Substitutions in a nanobody against ribosomal protein uL24

Our target is the bacterial large ribosomal subunit protein uL24: MRIKKGDSVLIIAGDDRGKTGKVLKVFSNKNRAIVEGVNFIKRHTRQTRRAQKGGIIEKEAPVNLSNLLVFCPKCSSPTKVSFKVLEGETGEKPSKVRICRKCGEII

Our starting nanobody, numbered sequentially along its chain, is: EVQLVESGGGLVQPGRSLTLSCAASGFTLGAYYTGWYRQAPGKQRELVAAIVVDITKYADSVKGRFTISRDNAKNSIYLQMNSLRPEDTALYYCARARFEGGRWVVDVWGQGTQVTVSS

Backbone model:
């Protein structure tokens, strides 16, 4: 997976272009993610016994993964990622890691 | 209207500490790459420290001495400057940057606050 929960990302397209945030959730089957502080939509709330009037609240809605670049924690740059398979020691499963295309470090 | 307003500059003795503050208005600071730049007399403006999401970056000359932080509730960033040296004397600017053409380009500057480190 190119984008994972907990990644710091830059929005590169759409109305939120230029904004940054942390990935809160990934919907990999829909190619979407929720990014903290990004793509707010307004929701109407109904009046309840504890609230005298209904109101409008803002909540993050999903953004397309194609609109995101991951920040490399080492070089602090938005980057495309590549993948490298790391062979485990004897008896361990191989692992797949994301590599920063800019500085070559593991993300 | 997008604005950045710095405060906290002044005259301090070498070895002492100072905290700079920068308040943002007109945008949510935590959604952007923001940081501190400085310009000494006769020199080009240089990055001192930056913060984006939870990632921080520092110039080599200030690592271990300066700390950038962000308070999202106050829509502000701060620069804690410890062990100040005469070489840190400069006009310090708060800035917001956009990622353009593979690099960070500042699109909003504050007016600057002077820090002078002198006996």
């Amino acid at each position: 997976m190119r984008i994972k929960k907990g990644d710091s990302v830059l929005i590169i397209a759409g109305d939120d272009r230029g904004k940054t945030g942390k990935v809160l959730k990934v919907f990999s089957n829909k190619n979407r993610a929720i990014v903290e502080g990004v793509n707010f939509i307004k929701r109407h709330t109904r009046q309840t016994r504890r609230a005298q009037k209904g109101g409008i609240i803002e909540k993050e809605a999903p953004v397309n993964l194609s609109n995101l670049l991951v920040f490399c924690p080492k070089c602090s740059s938005p980057t495309k990622v590549s993948f490298k398979v790391l062979e485990g020691e004897t008896g361990e499963k191989p692992s797949k890691v994301r590599i920063c295309r800019k500085c070559g470090e593991i993300i | 209207e997008v604005q950045l307003v710095e405060s906290g500059g002044g005259l301090v003795q070498p070895g002492r500490s100072l905290t700079l503050s920068c308040a943002a208005s007109g945008f949510t600071l935590g959604a952007y790459y923001t940081g501190w730049y400085r310009q000494a007399p006769g020199k080009q403006r240089e990055l001192v420290a930056a913060i984006v999401v939870d990632i921080t970056k520092y110039a080599d000359s200030v690592k271990g001495r300066f700390t950038i932080s962000r308070d999202n509730a106050k829509n502000s960033i701060y620069l804690q400057m410890n062990s100040l040296r005469p070489e840190d004397t400069a006009l310090y600017y708060c800035a917001r940057a956009r990622f353009e053409g593979g690099r960070w380009v500042v699109d909003v500057w504050g007016q600057g606050t002077q820090v002078t480190v002198s006996s």

Every structure and outcome here comes from computer prediction, and none has been measured in an experiment.

We begin with glycine in place of the binder's Asp54, a CDR2 residue that hydrogen-bonds to target Ser8 and forms a salt bridge with target Lys22. The substitution is predicted to diminish binding, so the starting design remains the parent, our best design so far. The variant cannot be placed reliably on the target, plausibly because glycine removes the charge pairing and loosens the loop.

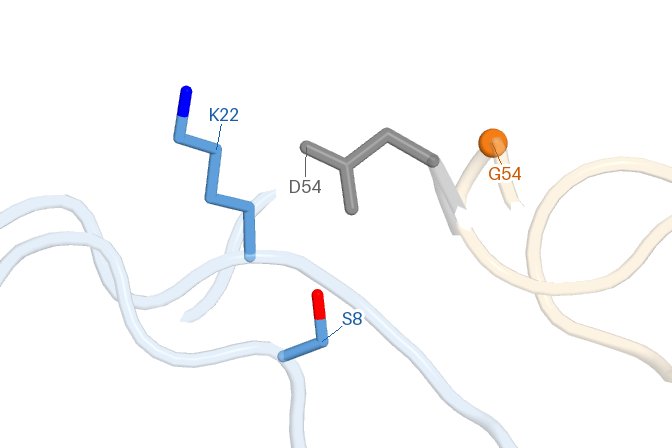
Glycine (orange) in place of binder Asp54 (gray), with target Ser8 and Lys22 in blue. Here and below, any dashes link polar atoms that lie close in one sampled model; the text follows the consensus of the predictions, so the two can differ.

Next come tyrosine in place of Val52 in CDR2 and glutamine in place of Phe99 in CDR3. The valine rests against target Thr20 and Phe71, the phenylalanine against target Leu10 and Pro78. The result is a large predicted loss, with no trustworthy binding arrangement. Tyrosine may crowd its site, or glutamine may be too polar for its neighbours.

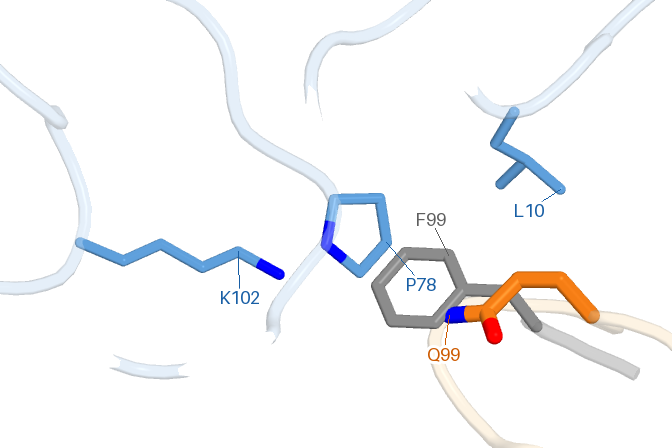
Glutamine in place of binder Phe99, with target Leu10, Pro78 and Lys102.

Now consider methionine in place of Ile55, where CDR2 meets target Phe71 and Ser76. This is predicted to boost binding greatly, and the variant becomes the parent. Methionine touches the same residues, so the contacts alone do not explain the gain. Perhaps its flexible, unbranched chain fits the aromatic ring better.

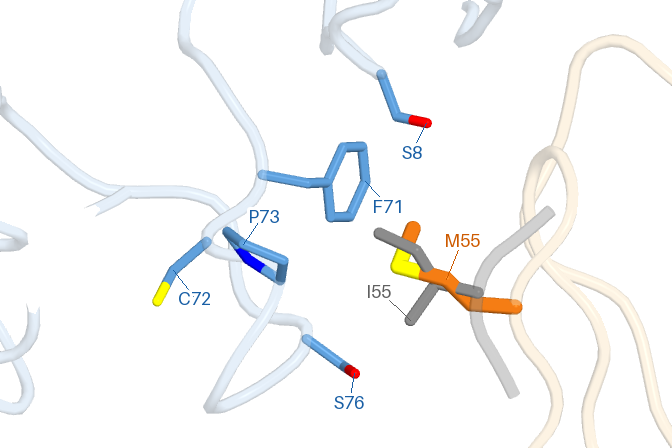
Methionine in place of binder Ile55, with target Phe71, Cys72, Pro73 and Ser76.

On this parent we put lysine in place of Tyr32, a CDR1 residue lying against target Gly18 and Lys19, and leucine in place of Met55, beside target Phe71 and Ser76. The pair is expected to hurt badly. The nanobody shifts: Lys32 hydrogen-bonds to target Ser77, and Leu55 moves to target Leu10 and Arg17. Binder Ala31 loses its contact with target Lys19 and its backbone pairing with Thr20, while binder Arg98 lets go of target Arg17. Either substitution could be behind the move.

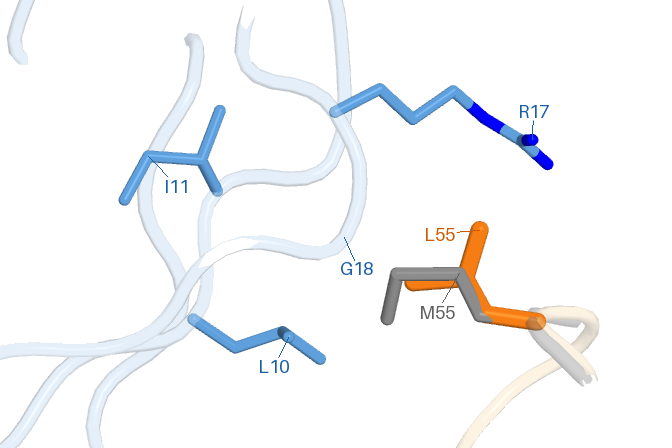
Leucine in place of binder Met55, with the old binder overlaid on the new pose and target Leu10, Ile11, Arg17 and Gly18.

What about glutamate in place of Met55, with isoleucine in place of Arg98 in CDR3? The methionine contacts target Phe71 and Ser76, and the arginine hydrogen-bonds to the backbone of target Arg17. Together they are predicted to impair binding severely, and the nanobody's position becomes uncertain. A charge against a nonpolar ring is a likely cost, though isoleucine may contribute.

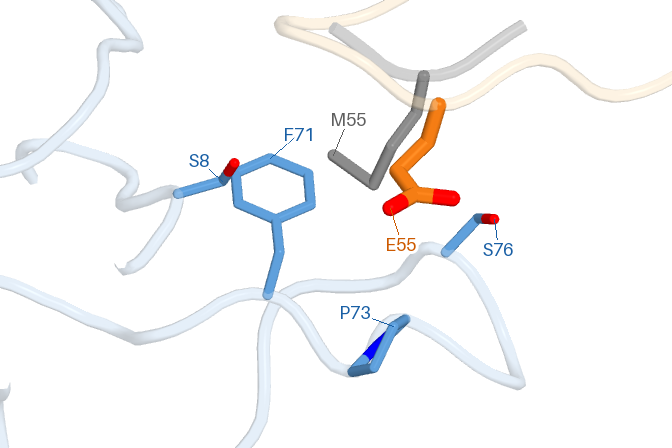
Glutamate in place of binder Met55, with target Ser8, Phe71, Pro73 and Ser76.

The next variant has glycine in place of Val53 and tyrosine in place of Phe99. This CDR2 valine lies across target Ser8, Thr20, Gly21 and Lys22, while the phenylalanine covers target Leu10 and Pro78. The combination is predicted to be very damaging. No dependable complex emerges, but glycine would presumably leave a gap against the target's strands.

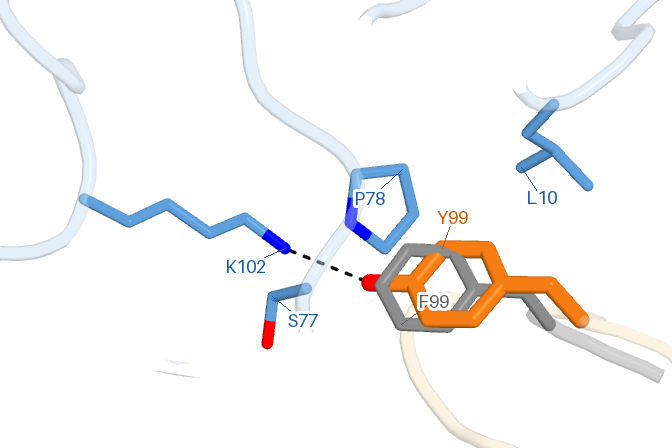
Tyrosine in place of binder Phe99, with target Leu10, Ser77, Pro78 and Lys102.

Take tyrosine in place of Phe99 again, now with lysine in place of Ala31. This CDR1 alanine touches target Lys19 and hydrogen-bonds through its backbone to target Thr20. The pair is predicted to be tolerated, with little change, and the parent stays. The old contacts persist, Lys31 also reaches target Gly37 and the backbone of Glu36, and Tyr99 hydrogen-bonds to target Lys102. Extra contacts, then, need not bring a gain. Unless these substitutions offset each other, the result also points to glycine as the previous variant's problem.

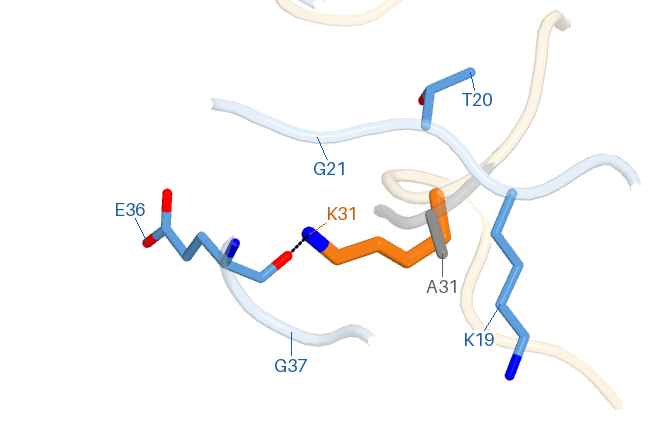
Lysine in place of binder Ala31, with target Lys19, Thr20, Glu36 and Gly37.

We turn to glycine in place of Asp54, the salt-bridge partner of target Lys22, with tyrosine in place of Trp104, a CDR3 residue against target Phe71 and Pro78. Here we get a large predicted loss, and the binding geometry is unresolved. Glycine was unfavorable alone on the starting design, and the smaller ring may add to the cost.

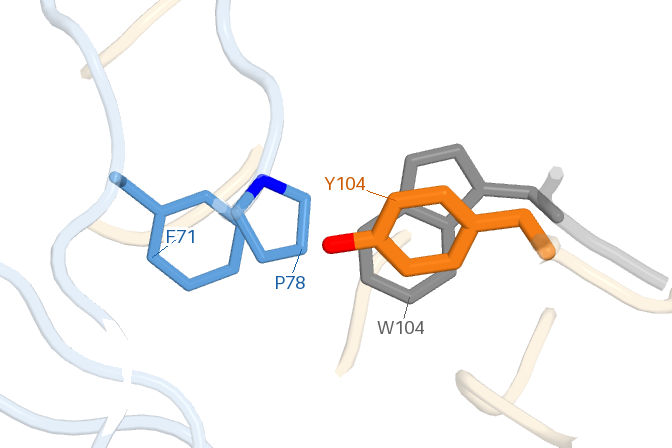
Tyrosine in place of binder Trp104, with target Phe71 and Pro78.

Staying in CDR3, we have glutamine in place of Arg98, which bonds to the backbone of target Arg17, and tryptophan in place of Phe99, over target Leu10 and Pro78. This is predicted to improve binding, and both substitutions pass into the new parent. Gln98 only grazes target Arg17 and Gly18, Trp99 keeps the phenylalanine's partners, and binder Trp104 now also reaches target Leu10. The broader ring may fill this nonpolar patch better, although we cannot divide the credit.

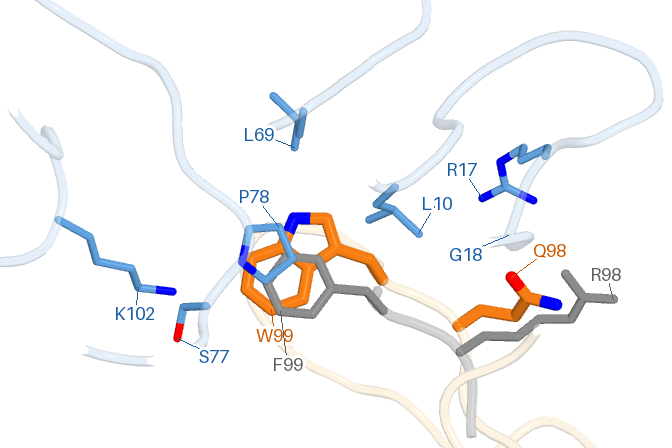
Tryptophan in place of binder Phe99 and glutamine in place of Arg98, with target Leu10, Arg17, Gly18 and Pro78.

Now we put leucine in place of Trp99, on that same patch of target Leu10 and Pro78. It is predicted to diminish binding sharply. Leucine still touches both residues and even adds a hydrogen bond from its backbone to target Arg17. I infer that the site favors a broad aromatic surface, and that being hydrophobic is not enough.

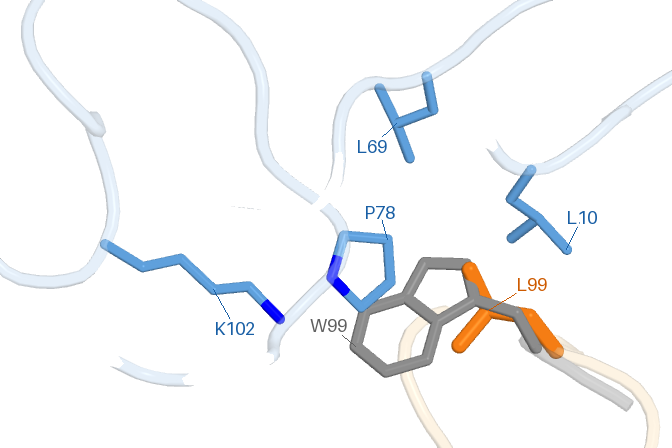
Leucine in place of binder Trp99, with target Leu10, Leu69, Pro78 and Lys102.

Next are glutamate in place of Asp54, which pairs with target Lys22, and tyrosine in place of Trp104, which spans target Leu10, Phe71 and Pro78. These are expected to hurt a great deal. The salt bridge survives, but Tyr104 misses target Leu10, and binder Val53 loses touch with target Lys22. The longer acid may nudge CDR2, or the smaller ring may cover too little.

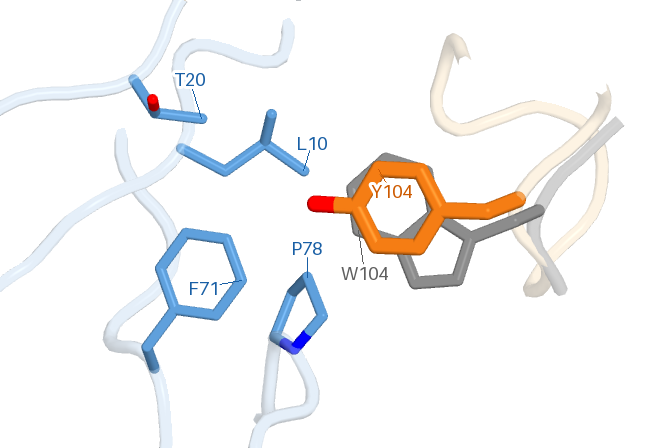
Tyrosine in place of binder Trp104, with target Leu10, Thr20, Phe71 and Pro78.

Consider leucine in place of Ala31, beside target Lys19 and Thr20, with serine in place of Glu100, a CDR3 residue that forms a salt bridge with target Arg17. The pair is predicted to be advantageous and gives us a new parent. Leu31 retains the alanine's contacts, backbone hydrogen bonds included, and extends to target Gly37, while Ser100 makes no lasting contact. Added packing may outweigh a salt bridge that was worth little, but neither substitution is tested alone.

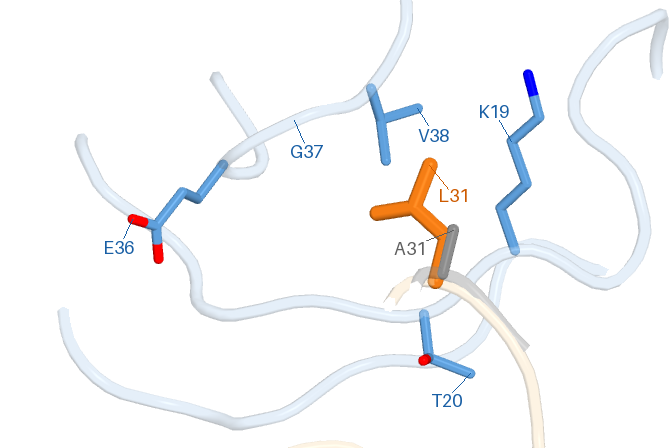
Leucine in place of binder Ala31, with target Lys19, Thr20, Gly37 and Val38.

One position along, we put serine in place of Tyr32, whose ring lies against target Gly18 and Lys19. This is a predicted loss. Serine merely brushes target Thr20, and although binder Asp54 regains its hydrogen bond to target Ser8, that apparently cannot make up for the missing ring.

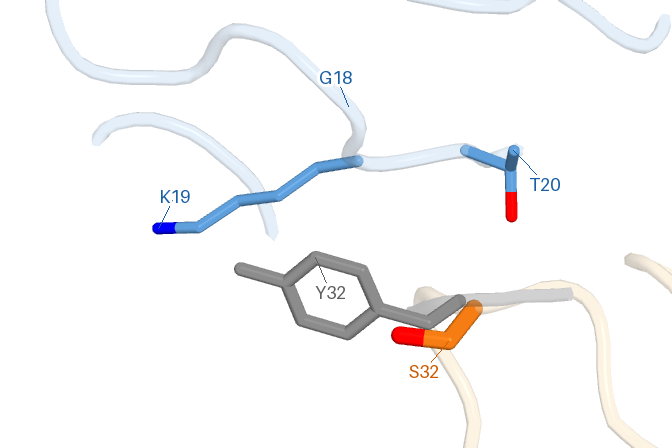
Serine in place of binder Tyr32, with target Gly18, Lys19 and Thr20.

Another variant has valine in place of Met55, against target Phe71 and Ser76, and arginine in place of Gln98, which skims target Arg17 and Gly18. It is predicted to impair binding strongly. Val55 keeps only target Ser76, the restored arginine hardly meets target Arg17, and binder Leu31 comes away from target Lys19. Valine is probably too short to reach the target's Phe71 ring, though it may not bear the whole blame.

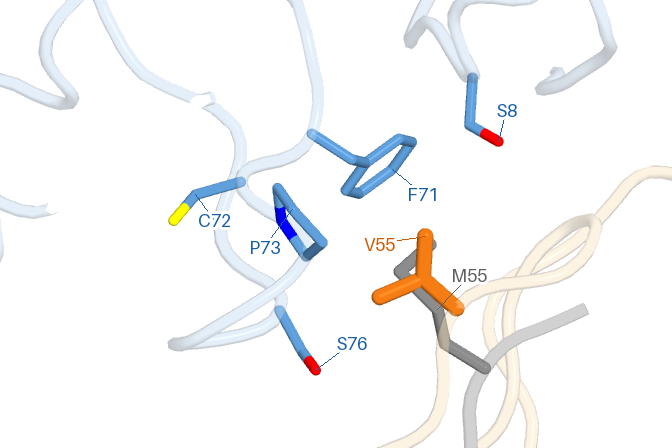
Valine in place of binder Met55, with target Phe71, Cys72, Pro73 and Ser76.

What happens with serine in place of Leu31 and phenylalanine in place of Trp99? The leucine contacts target Lys19, Thr20 and Gly37, and the tryptophan contacts target Leu10 and Pro78. The pair is expected to hurt. Ser31 keeps the backbone hydrogen bonds but loses target Gly37, while Phe99 touches the same partners as before. Both side chains are smaller, so reduced packing at either site could explain it.

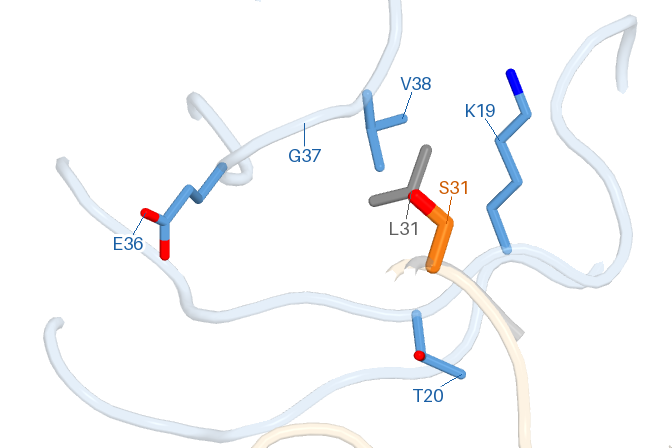
Serine in place of binder Leu31, with target Lys19, Thr20, Gly37 and Val38.

We then combine valine in place of Met55, next to target Phe71 and Ser76, with methionine in place of Trp104, across target Leu10, Phe71 and Pro78. The predicted loss is large. Val55 holds only target Ser76, and Met104 only target Pro78. Neither now touches target Phe71, which suggests that covering this ring matters.

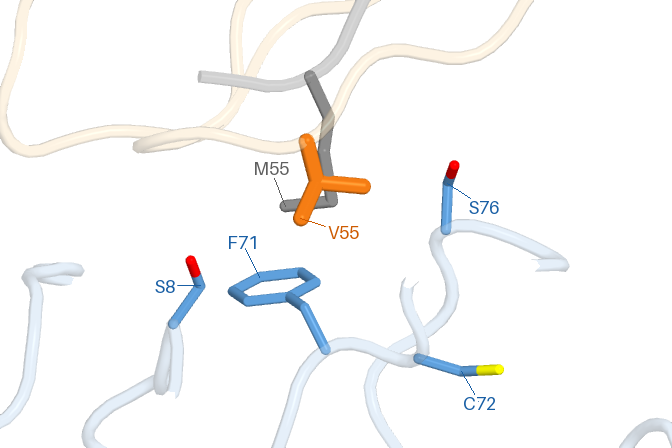
Valine in place of binder Met55, with target Ser8, Phe71, Cys72 and Ser76.

Within CDR2, take alanine in place of Val53, which lies over target Ser8, Thr20, Gly21 and Lys22, and glutamine in place of Asp54, the partner of that lysine. This is predicted to be highly damaging. Ala53 touches target Phe71 instead of the valine's partners, and Gln54 trades the salt bridge for a hydrogen bond to target Ser8. Lost packing, lost charge or both are likely responsible.

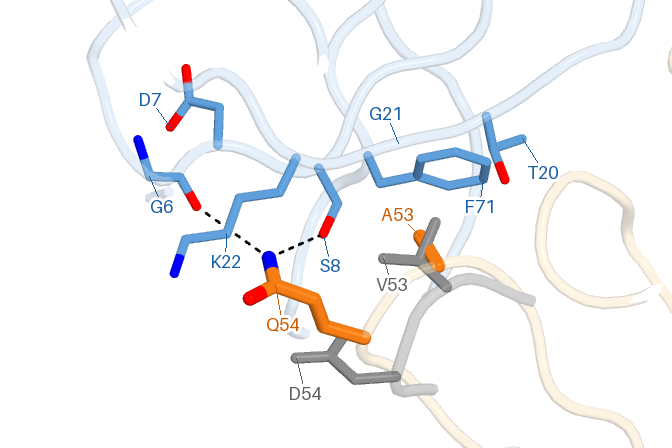
Alanine in place of binder Val53 and glutamine in place of Asp54, with target Ser8, Thr20, Gly21, Lys22 and Phe71.

The best design overall is therefore the parent carrying Leu31, Met55, Gln98, Trp99 and Ser100. Its interface is modelled with confidence, and it shows a large predicted gain over the start.

Here is its sequence: EVQLVESGGGLVQPGRSLTLSCAASGFTLGLYYTGWYRQAPGKQRELVAAIVVDMTKYADSVKGRFTISRDNAKNSIYLQMNSLRPEDTALYYCARAQWSGGRWVVDVWGQGTQVTVSS

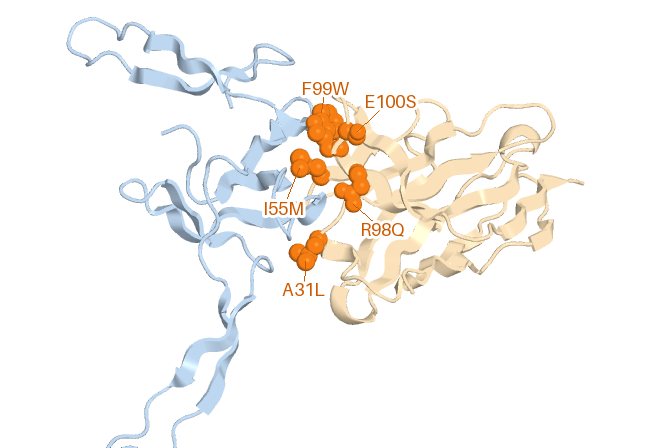
The whole final complex, with the target pale blue, the binder pale orange and side chains that differ from the start as orange spheres.

So what does this target want from a binder? The predictions favor generous nonpolar cover for its Leu10, Phe71 and Pro78. That means broad aromatic side chains at binder positions 99 and 104, both tryptophan in the best design, and methionine at 55. Single substitutions support the choices at 55 and 99, while the case for 104 rests on paired changes.

Along the target's strands, the predictions favor keeping the binder's valines at 52 and 53, its aspartate at 54 facing target Lys22, and its tyrosine at 32 over target Gly18 and Lys19. Binder position 31 bonds to target Thr20 through its backbone and has room for a longer side chain such as leucine. The polar links from binder positions 98 and 100 to target Arg17 appear dispensable.

The predictions argue against glycine in CDR2, against shrinking the binder's aromatic side chains, and against a short or charged residue at 55, although much of that evidence comes from pairs. On this surface, they favor preserving close packing over trading it for an extra hydrogen bond.